An arginine projected from a helix of the target, its charged tip available for salt bridges and its long stem lying beside a hydrophobic patch of leucine, methionine and phenylalanine. The target was the NTF2 domain of human Ras GTPase-activating protein-binding protein 1, and the binder was an 83-residue minibinder that met it with two helices. Every structure and binding effect described here was computed, not measured.

Target sequence: VGREFVRQYYTLLNQAPDMLHRFYGKNSSYVHGGLDSNGKPADAVYGQKEIHRKVMSQNFTNCHTKIRHVDAHATLNDGVVVQVMGLLSNNNQALRRFMQTFVLAPEGSVANKFYVHNDIFRY

Starting binder sequence: SNLSPETLEAILDALFDEFMVLLRPLMAVSRAIERVEAETGGSADQSPEGRRLLRQYDRVDAIFKREFVPLDARFDATFEALN

Predicted complex (target, then binder):
């Protein structure tokens, strides 16, 4: 589940970032990037609509990733915690180190189908 | 026509599932290319297996891009109708 999800996620980010929000649910949280202008972590956004708006505001264009490490562990309520470490290049810029943590939760309506309940991305 | 938000969400879910199926062959070939590059320590185009995989990637990518356009148009239209 974990490694297959990671490949799906970053392939979709590369090929069709405007659909990325469909990985998430109505109560999903999304944190992207580092610190705001005051040195504090950026605030989370919630739900598919706000996540879509946030993803589109980041202008992903030909976003390529090189995944170095993937850790996946079962957790509460049949969820899976997935941590990804790698390098990311957006718009053909230089590769930057990143870490991203996903919490995958069962969708419930389809066996073995998961959605992203929480997503934290940091450079 | 004025479809309900519930119906529009179901259509978006179905279209997303179609996109994910469409991506599977591309991801499989990409995975194979990455493996060859890791094994050889070089670019895939520098080995016969790598060149074969690159040709397969081009073929699969062409199919993906051809099928992507109408699916994306339907997705965008449905998304705009919902929002």
């Amino acid at each position: 589940v974990g490694r297959e999800f990671v490949r799906q996620y970053y392939t979709l980010l590369n090929q069709a970032p405007d659909m990325l929000h469909r990985f998430y649910g109505k109560n999903s949280s999304y944190v992207h990037g580092g610190l705001d202008s005051n040195g504090k972590p950026a605030d989370a956004v919630y739900g598919q609509k706000e996540i879509h708006r946030k993803v589109m505001s980041q202008n992903f264009t030909n976003c390529h990733t090189k995944i170095r490490h993937v850790d996946a562990h079962a957790t509460l309520n049949d969820g899976v915690v997935v941590q990804v470490m790698g390098l990311l290049s957006n718009n053909n810029q230089a590769l930057r180190r990143f870490m991203q943590t996903f919490v995958l939760a069962p969708e419930g309506s389809v066996a073995n189908k998961f959605y992203v309940h929480n997503d934290i991305f940091r450079y | 026509s004025n479809l309900s938000p519930e119906t529009l969400e179901a259509i978006l879910d179905a279209l997303f599932d179609e996109f994910m199926v469409l991506l599977r062959p591309l991801m499989a070939v990409s995975r194979a290319i990455e493996r060859v590059e890791a094994e050889t320590g070089g670019s895939a185009d520098q080995s016969p297996e790598g060149r074969r995989l690159l040709r397969q990637y081009d073929r699969v990518d062409a199919i993906f891009k051809r099928e992507f356009v109408p699916l994306d148009a339907r997705f965008d239209a449905t998304f705009e109708a919902l929002n």

On binder helix 1, Glu9 and Asp13 paired with that arginine, target Arg22, while Phe16 lay against target Leu12, Met19, Arg22 and Phe23. Farther along, binder Met27, Arg31 and Glu34 gathered around target Arg7. Helix 2 ran past target Gln15, Asp18, Met19 and His21.

Variant E9N behaved, in the prediction, as a binder equivalent to the starting design. Binder Glu9 had formed a salt bridge with target Arg22, and Asn9 hydrogen-bonded to the same residue, so a neutral polar partner apparently sufficed. The replacement was not kept.

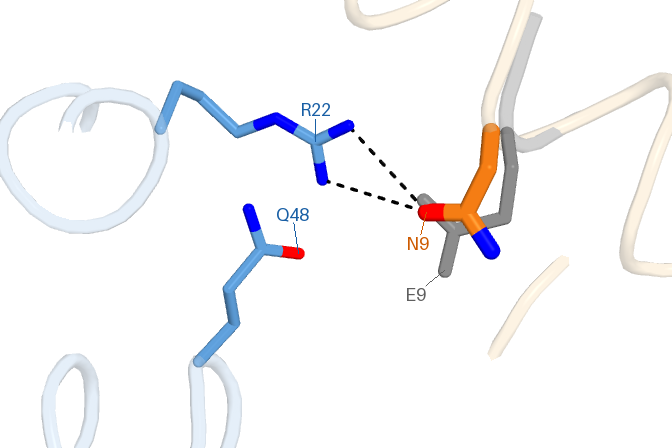
E9N beside target Arg22 and Gln48, with the old side chain gray, the new one orange and target residues blue. Dashes in these pictures mark polar contacts in a single prediction; the discussion ignores those that don't recur across predictions.

Introducing N2E gave a decline in predicted binding. This binder loop position had no steady contact with the target as either asparagine or glutamate. Elsewhere, binder Phe16 left target Met19, binder Phe79 left target His21 and new hydrogen bonds appeared, but the contacts offered no clear explanation.

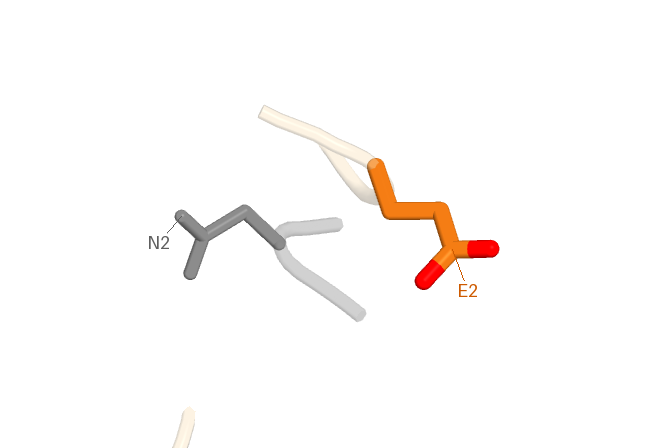
N2E, with no target residue near enough to be drawn.

Variant E34Q, modelled against the target, showed a loss in affinity. Binder Glu34 had made a salt bridge with target Arg7, and with glutamine the complex could not be placed reliably. The two side chains are nearly the same size, which pointed to the missing negative charge as the cause.

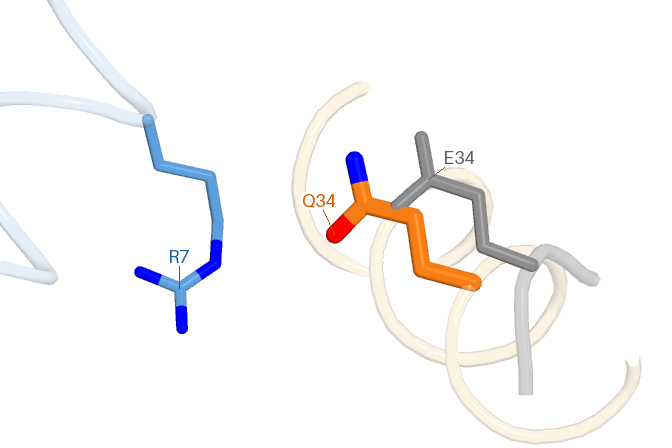
E34Q, shown with target Arg7.

With M27Q+D72F+A77E, computed binding came out far weaker than for the starting design. Binder Met27 had rested on target Arg7, Gln8 and Thr11, Asp72 had sat by target Asp18 and Met19, and Ala77 had made no lasting contact. No dependable structure emerged. Losing the methionine's nonpolar surface was a plausible cause, but the three replacements could not be separated.

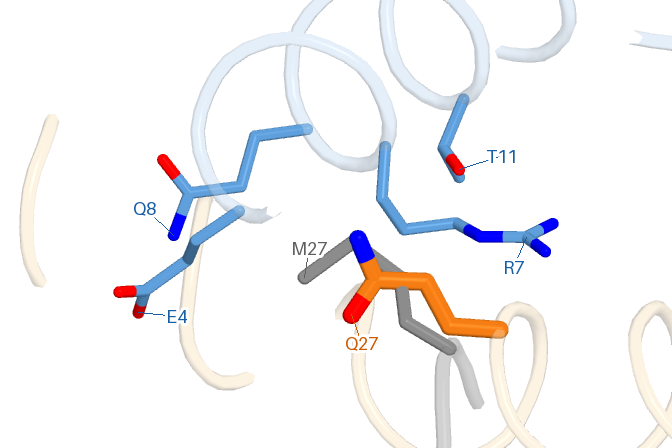
M27Q, shown with target Glu4, Arg7, Gln8 and Thr11.

With R31D, the modelled association with the target seemed to deteriorate. Binder Arg31 had paired with target Glu4 while lying against the like-charged target Arg7. Asp31 formed a salt bridge with Arg7 instead, but binder Glu34 and Met27 both lost their hold on that arginine. The new pair may have displaced more useful interactions.

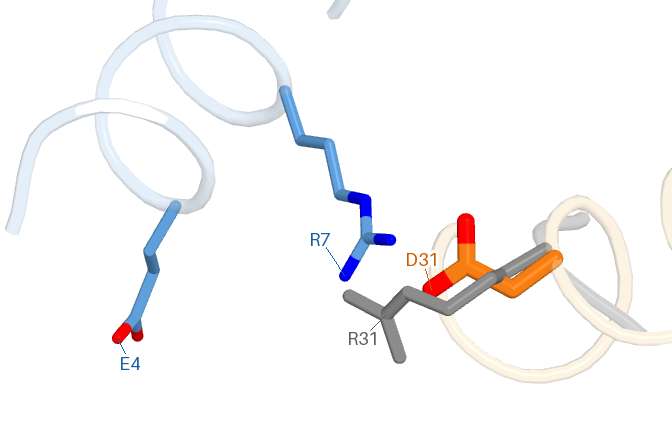
R31D, shown with target Glu4 and Arg7.

Variant F64I behaved as a greatly improved binder in the prediction and became the best design so far. On helix 2, Phe64 had pressed against target Gln15, whereas Ile64 only grazed it. Binder Asp61 gained a hydrogen bond to Gln15, and binder Phe19 settled against it too. Removing the bulky ring probably let this polar target side chain find better partners.

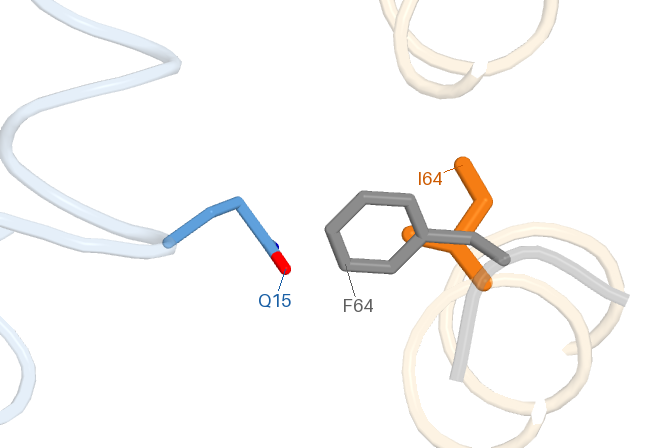
F64I, shown with target Gln15.

Introducing F75D into that design brought a steep decline in predicted binding. Binder Phe75, on helix 2, had covered target Met19, His21 and Arg22, and the variant had no trustworthy bound arrangement. A short, charged aspartate presumably could not replace that broad nonpolar contact, even with an arginine nearby.

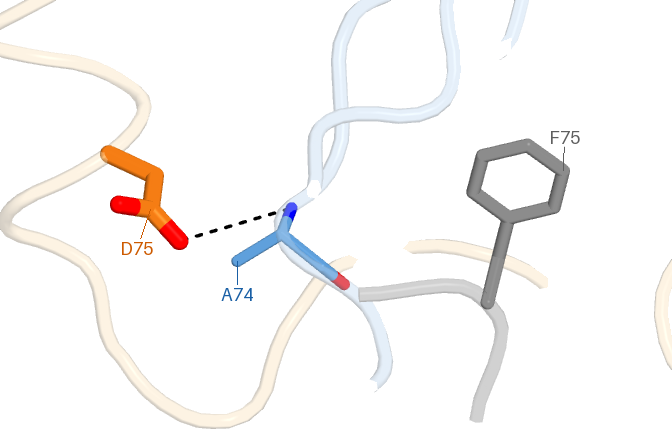
F75D, with the old binder overlaid on the new pose and target Ala74 drawn.

Variant M20Q+R31Y+E34D, evaluated against the target, lost predicted affinity. Binder Met20 had nestled against target Gln8, Leu12 and Phe23, which Gln20 hardly reached. Binder Tyr31 stayed on target Arg7 but gave up the salt bridge to target Glu4, and Asp34 failed to keep the one to Arg7. Either the looser packing or the lost charge pairs could have been responsible.

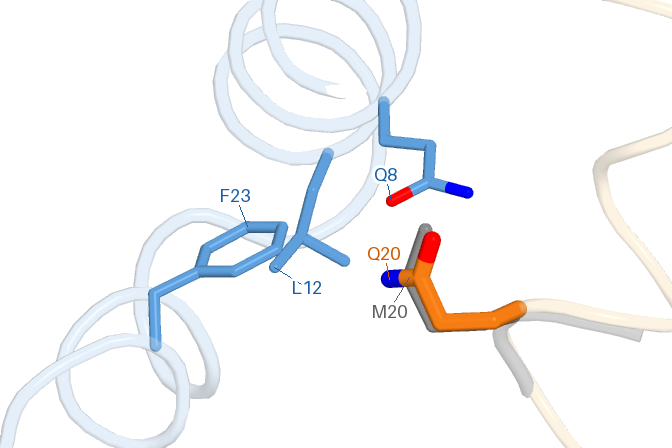
M20Q, shown with target Gln8, Leu12 and Phe23.

With D76H, computed binding came out stronger than for the best design so far, and the replacement was carried forward with F64I. Binder Asp76, on helix 2, had placed its negative charge near target Asp18. His76 made no steady contact, so the gain most likely came from relieving repulsion.

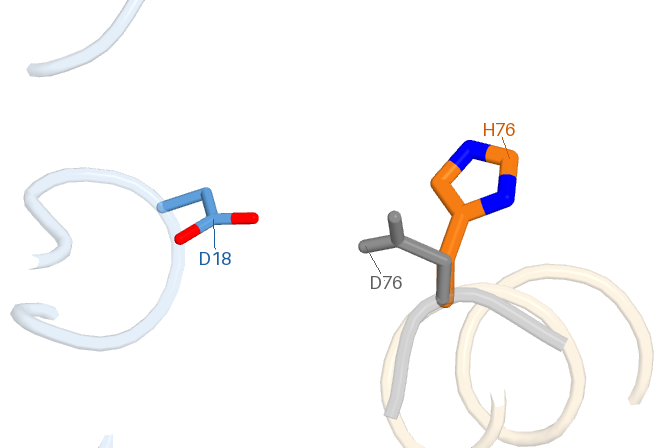
D76H, shown with target Asp18.

With R31E+F75Y+F79M, the predicted association seemed to deteriorate, though with some doubt. Binder Glu31 lay on target Arg7 without forming a salt bridge, and the pairing with target Glu4 was gone. Binder Tyr75 kept target Met19 and Arg22 but not His21, while Met79 lost the contacts Phe79 had made with target His21 and His52. Uncovering those histidines may have outweighed a new hydrogen bond from binder His76 to target Asp18.

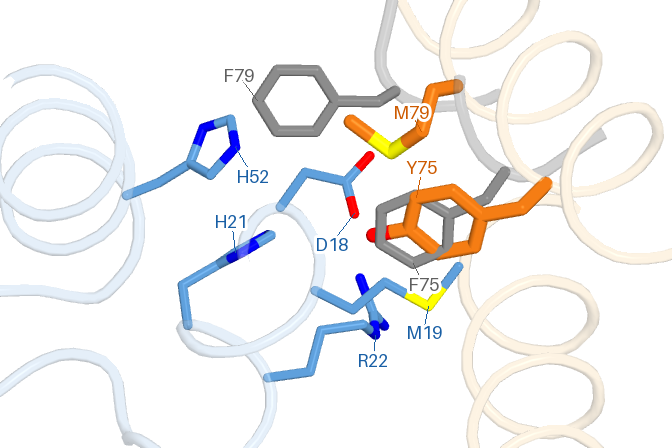
F75Y+F79M, shown with target Asp18, Met19, His21, Arg22 and His52.

Variant F16L behaved as a severely compromised binder in the model. Binder Phe16 had spanned target Leu12, Arg22 and Phe23, and with leucine no reliable complex was found. Being hydrophobic was evidently not enough here, perhaps because the shorter, branched side chain could not reach across the patch.

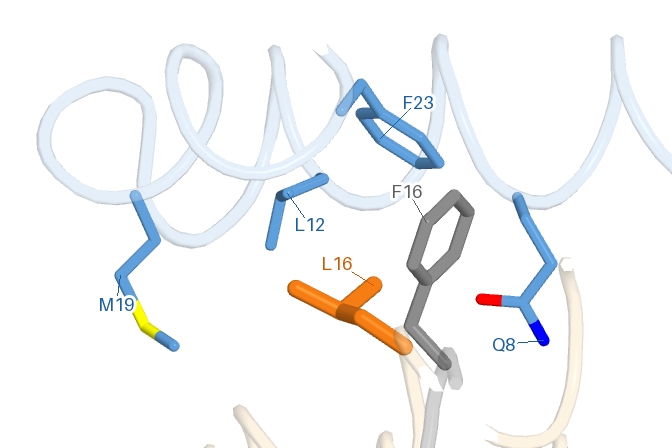
F16L, with the old binder overlaid on the new pose and target Gln8, Leu12, Met19 and Phe23 drawn.

Introducing M27S+E34K+F75I produced a large decline in expected binding and left the binder's placement uncertain. Serine shortened the side chain that had rested on target Arg7, Gln8 and Thr11. Lysine reversed the charge facing Arg7, and isoleucine removed the ring from target Met19, His21 and Arg22. Any of these could have done the damage.

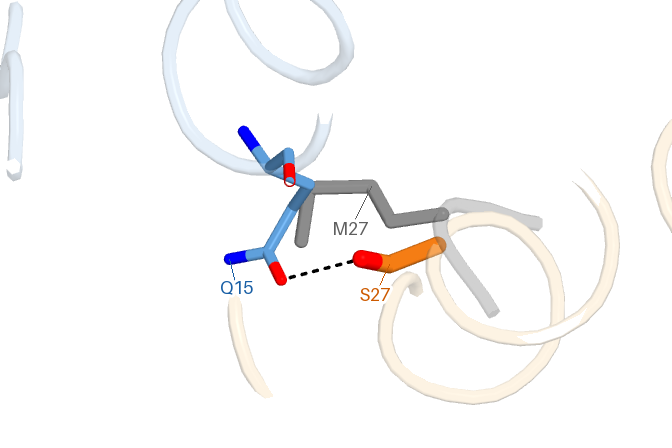
M27S, with the old binder overlaid on the new pose and target Gln15 drawn.

Variant I64T+D72Y+F75W, modelled against the target, showed essentially no change in affinity and was not kept. Binder Thr64 touched target Gln15 as lightly as isoleucine had, and Trp75 covered the same residues as Phe75. Binder Tyr72 exchanged repulsion with target Asp18 for a hydrogen bond and also lay against target Met19. Meanwhile binder Phe19 withdrew from target Leu12, Gln15 and Ala16, so gains and losses may have cancelled.

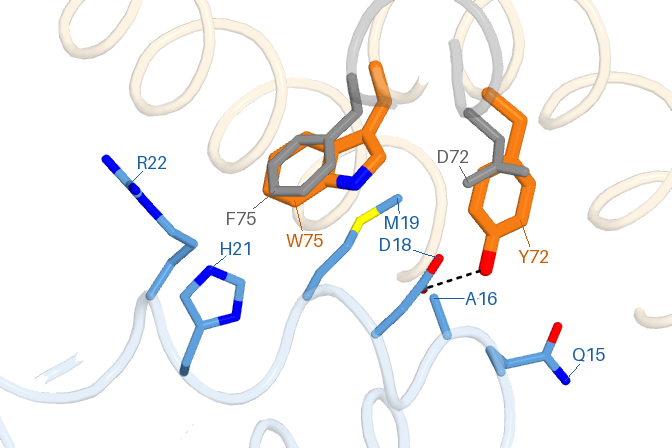
D72Y+F75W, shown with target Gln15, Ala16, Asp18, Met19, His21 and Arg22.

With I64L, predicted binding came out weaker than for the best design so far. Binder Leu64 leaned on target Gln15, as the original phenylalanine had, where Ile64 had only brushed it. Leucine and isoleucine are isomers, so shape seemed to matter: a side chain branching next to the backbone may have left Gln15 more room.

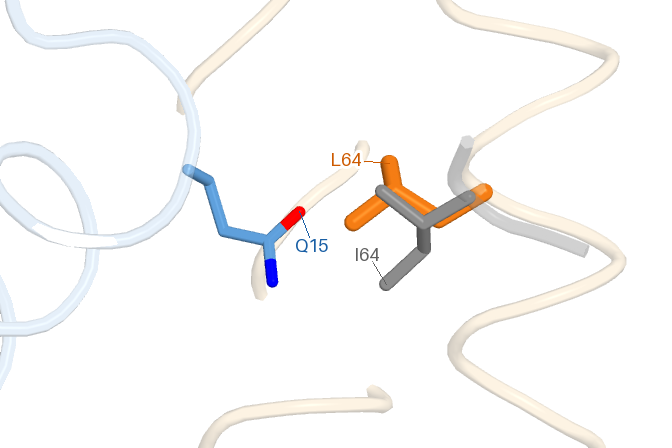
I64L, shown with target Gln15.

With F19M+R31A+E34D, the computed association seemed to improve slightly, and all three replacements were kept. Binder Phe19 had touched target Leu12, Gln15, Ala16 and Met19, and the new methionine retained only the last. Binder Ala31 gave up the salt bridge to target Glu4 but removed a positive charge beside target Arg7. That arginine now paired with binder Asp34 and hydrogen-bonded to binder Ser30. Asp34 had made no such pair alongside Tyr31, so a small neighbor may have helped, although no replacement could be credited alone.

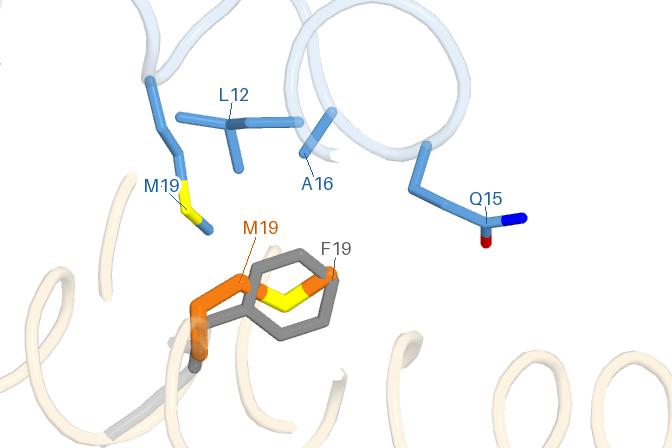
F19M, shown with target Leu12, Gln15, Ala16 and Met19.

Introducing D13E+F16V+S30Q led to a sharp decline in predicted binding, with no dependable structure to inspect. Binder Asp13 had paired with target Arg22, Phe16 had covered the hydrophobic patch, and Ser30 had hydrogen-bonded to target Arg7. Given the result for F16L, the still smaller valine was the likeliest cause, but it was not tested alone.

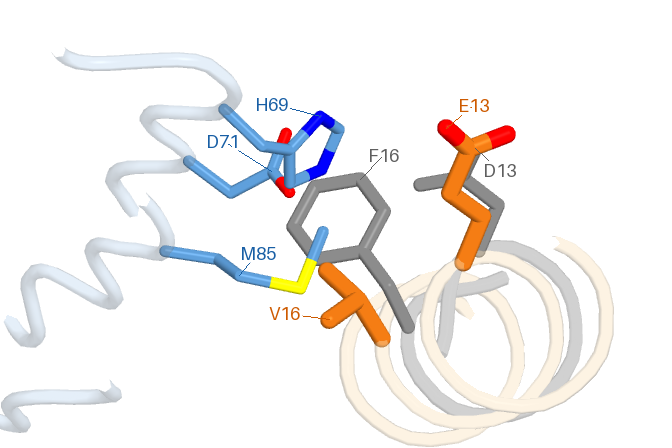
D13E+F16V, with the old binder overlaid on the new pose and target His69, Asp71 and Met85 drawn.

Variant I64V+F68R+F79M, assessed against the target, gained predicted affinity and became the best design so far. Binder Val64 preserved the light touch on target Gln15. Binder Phe68 had rested on target Ala16, whereas Arg68 donated a hydrogen bond to the Gln15 backbone. This time binder Met79 did maintain contact with target His21 and His52. The new hydrogen bond was a plausible source of the gain, but the result belonged to the three together.

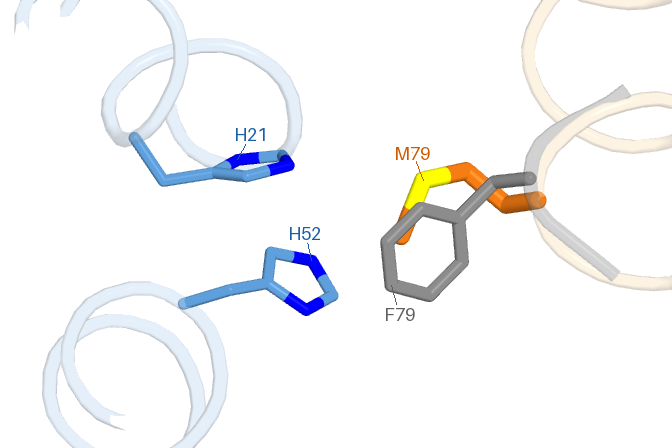
F79M, shown with target His21 and His52.

With F16M, modelled binding came out about equal to that of the best design so far, and Phe16 stayed. Binder Met16 kept the ring's contacts with target Leu12, Arg22 and Phe23 and added target Met19. Its long, flexible side chain apparently supplied the reach that leucine had lacked.

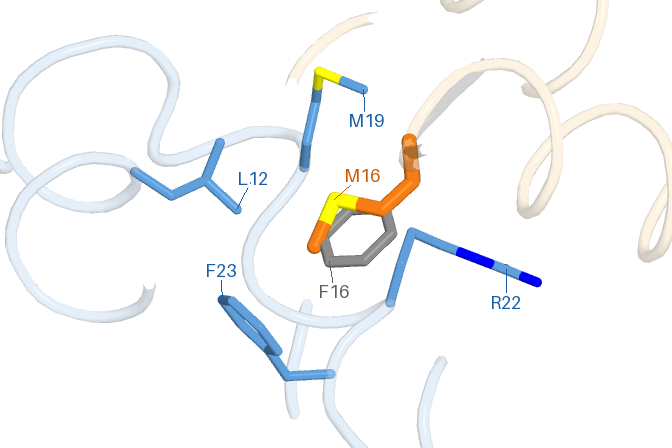
F16M, shown with target Leu12, Met19, Arg22 and Phe23.

The best design overall carried F19M+R31A+E34D+I64V+F68R+D76H+F79M from these steps, with position 64 having begun as phenylalanine. It was predicted to bind far better than the starting design, and its interface was modelled with confidence.

Final binder sequence: SNLSPETLEAILDALFDEMMVLLRPLMAVSAAIDRVEAETGGSADQSPEGRRLLRQYDRVDAIVKRERVPLDARFHATMEALN

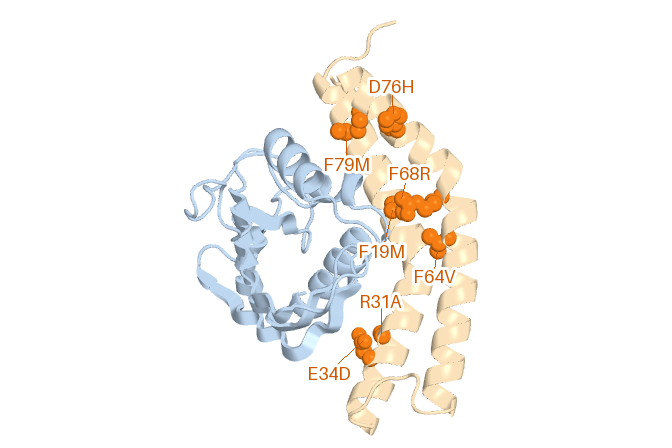
The final complex, with the target pale blue, the binder pale orange and side chains that differ from the start as orange spheres.

The predictions favored an interface built on two large hydrophobic binder residues. Position 16 needed phenylalanine or methionine to span target Leu12, Arg22 and Phe23. Position 75 suited phenylalanine over target Met19, His21 and Arg22, with tryptophan tolerated in one combination. Binder Met20 and Met27 extended the nonpolar surface, and variants that made them polar fared worse, though always alongside other replacements. Phenylalanine or methionine at binder position 79 could cover target His21 and His52.

Around that core, the predictions favored polar partners for target Arg22, supplied by binder Asp13 and by glutamate or asparagine at position 9. Target Arg7 was best served by an acid at binder position 34 that actually reached it. Target Gln15 preferred a compact, beta-branched residue at binder position 64, with hydrogen bonds coming in the final design from Asp61, Lys65 and Arg68. The binder features to avoid were a short, branched side chain at 16, a lost negative charge at 34, phenylalanine or leucine at 64, and aspartate at 31, at 75 or, next to target Asp18, at 76.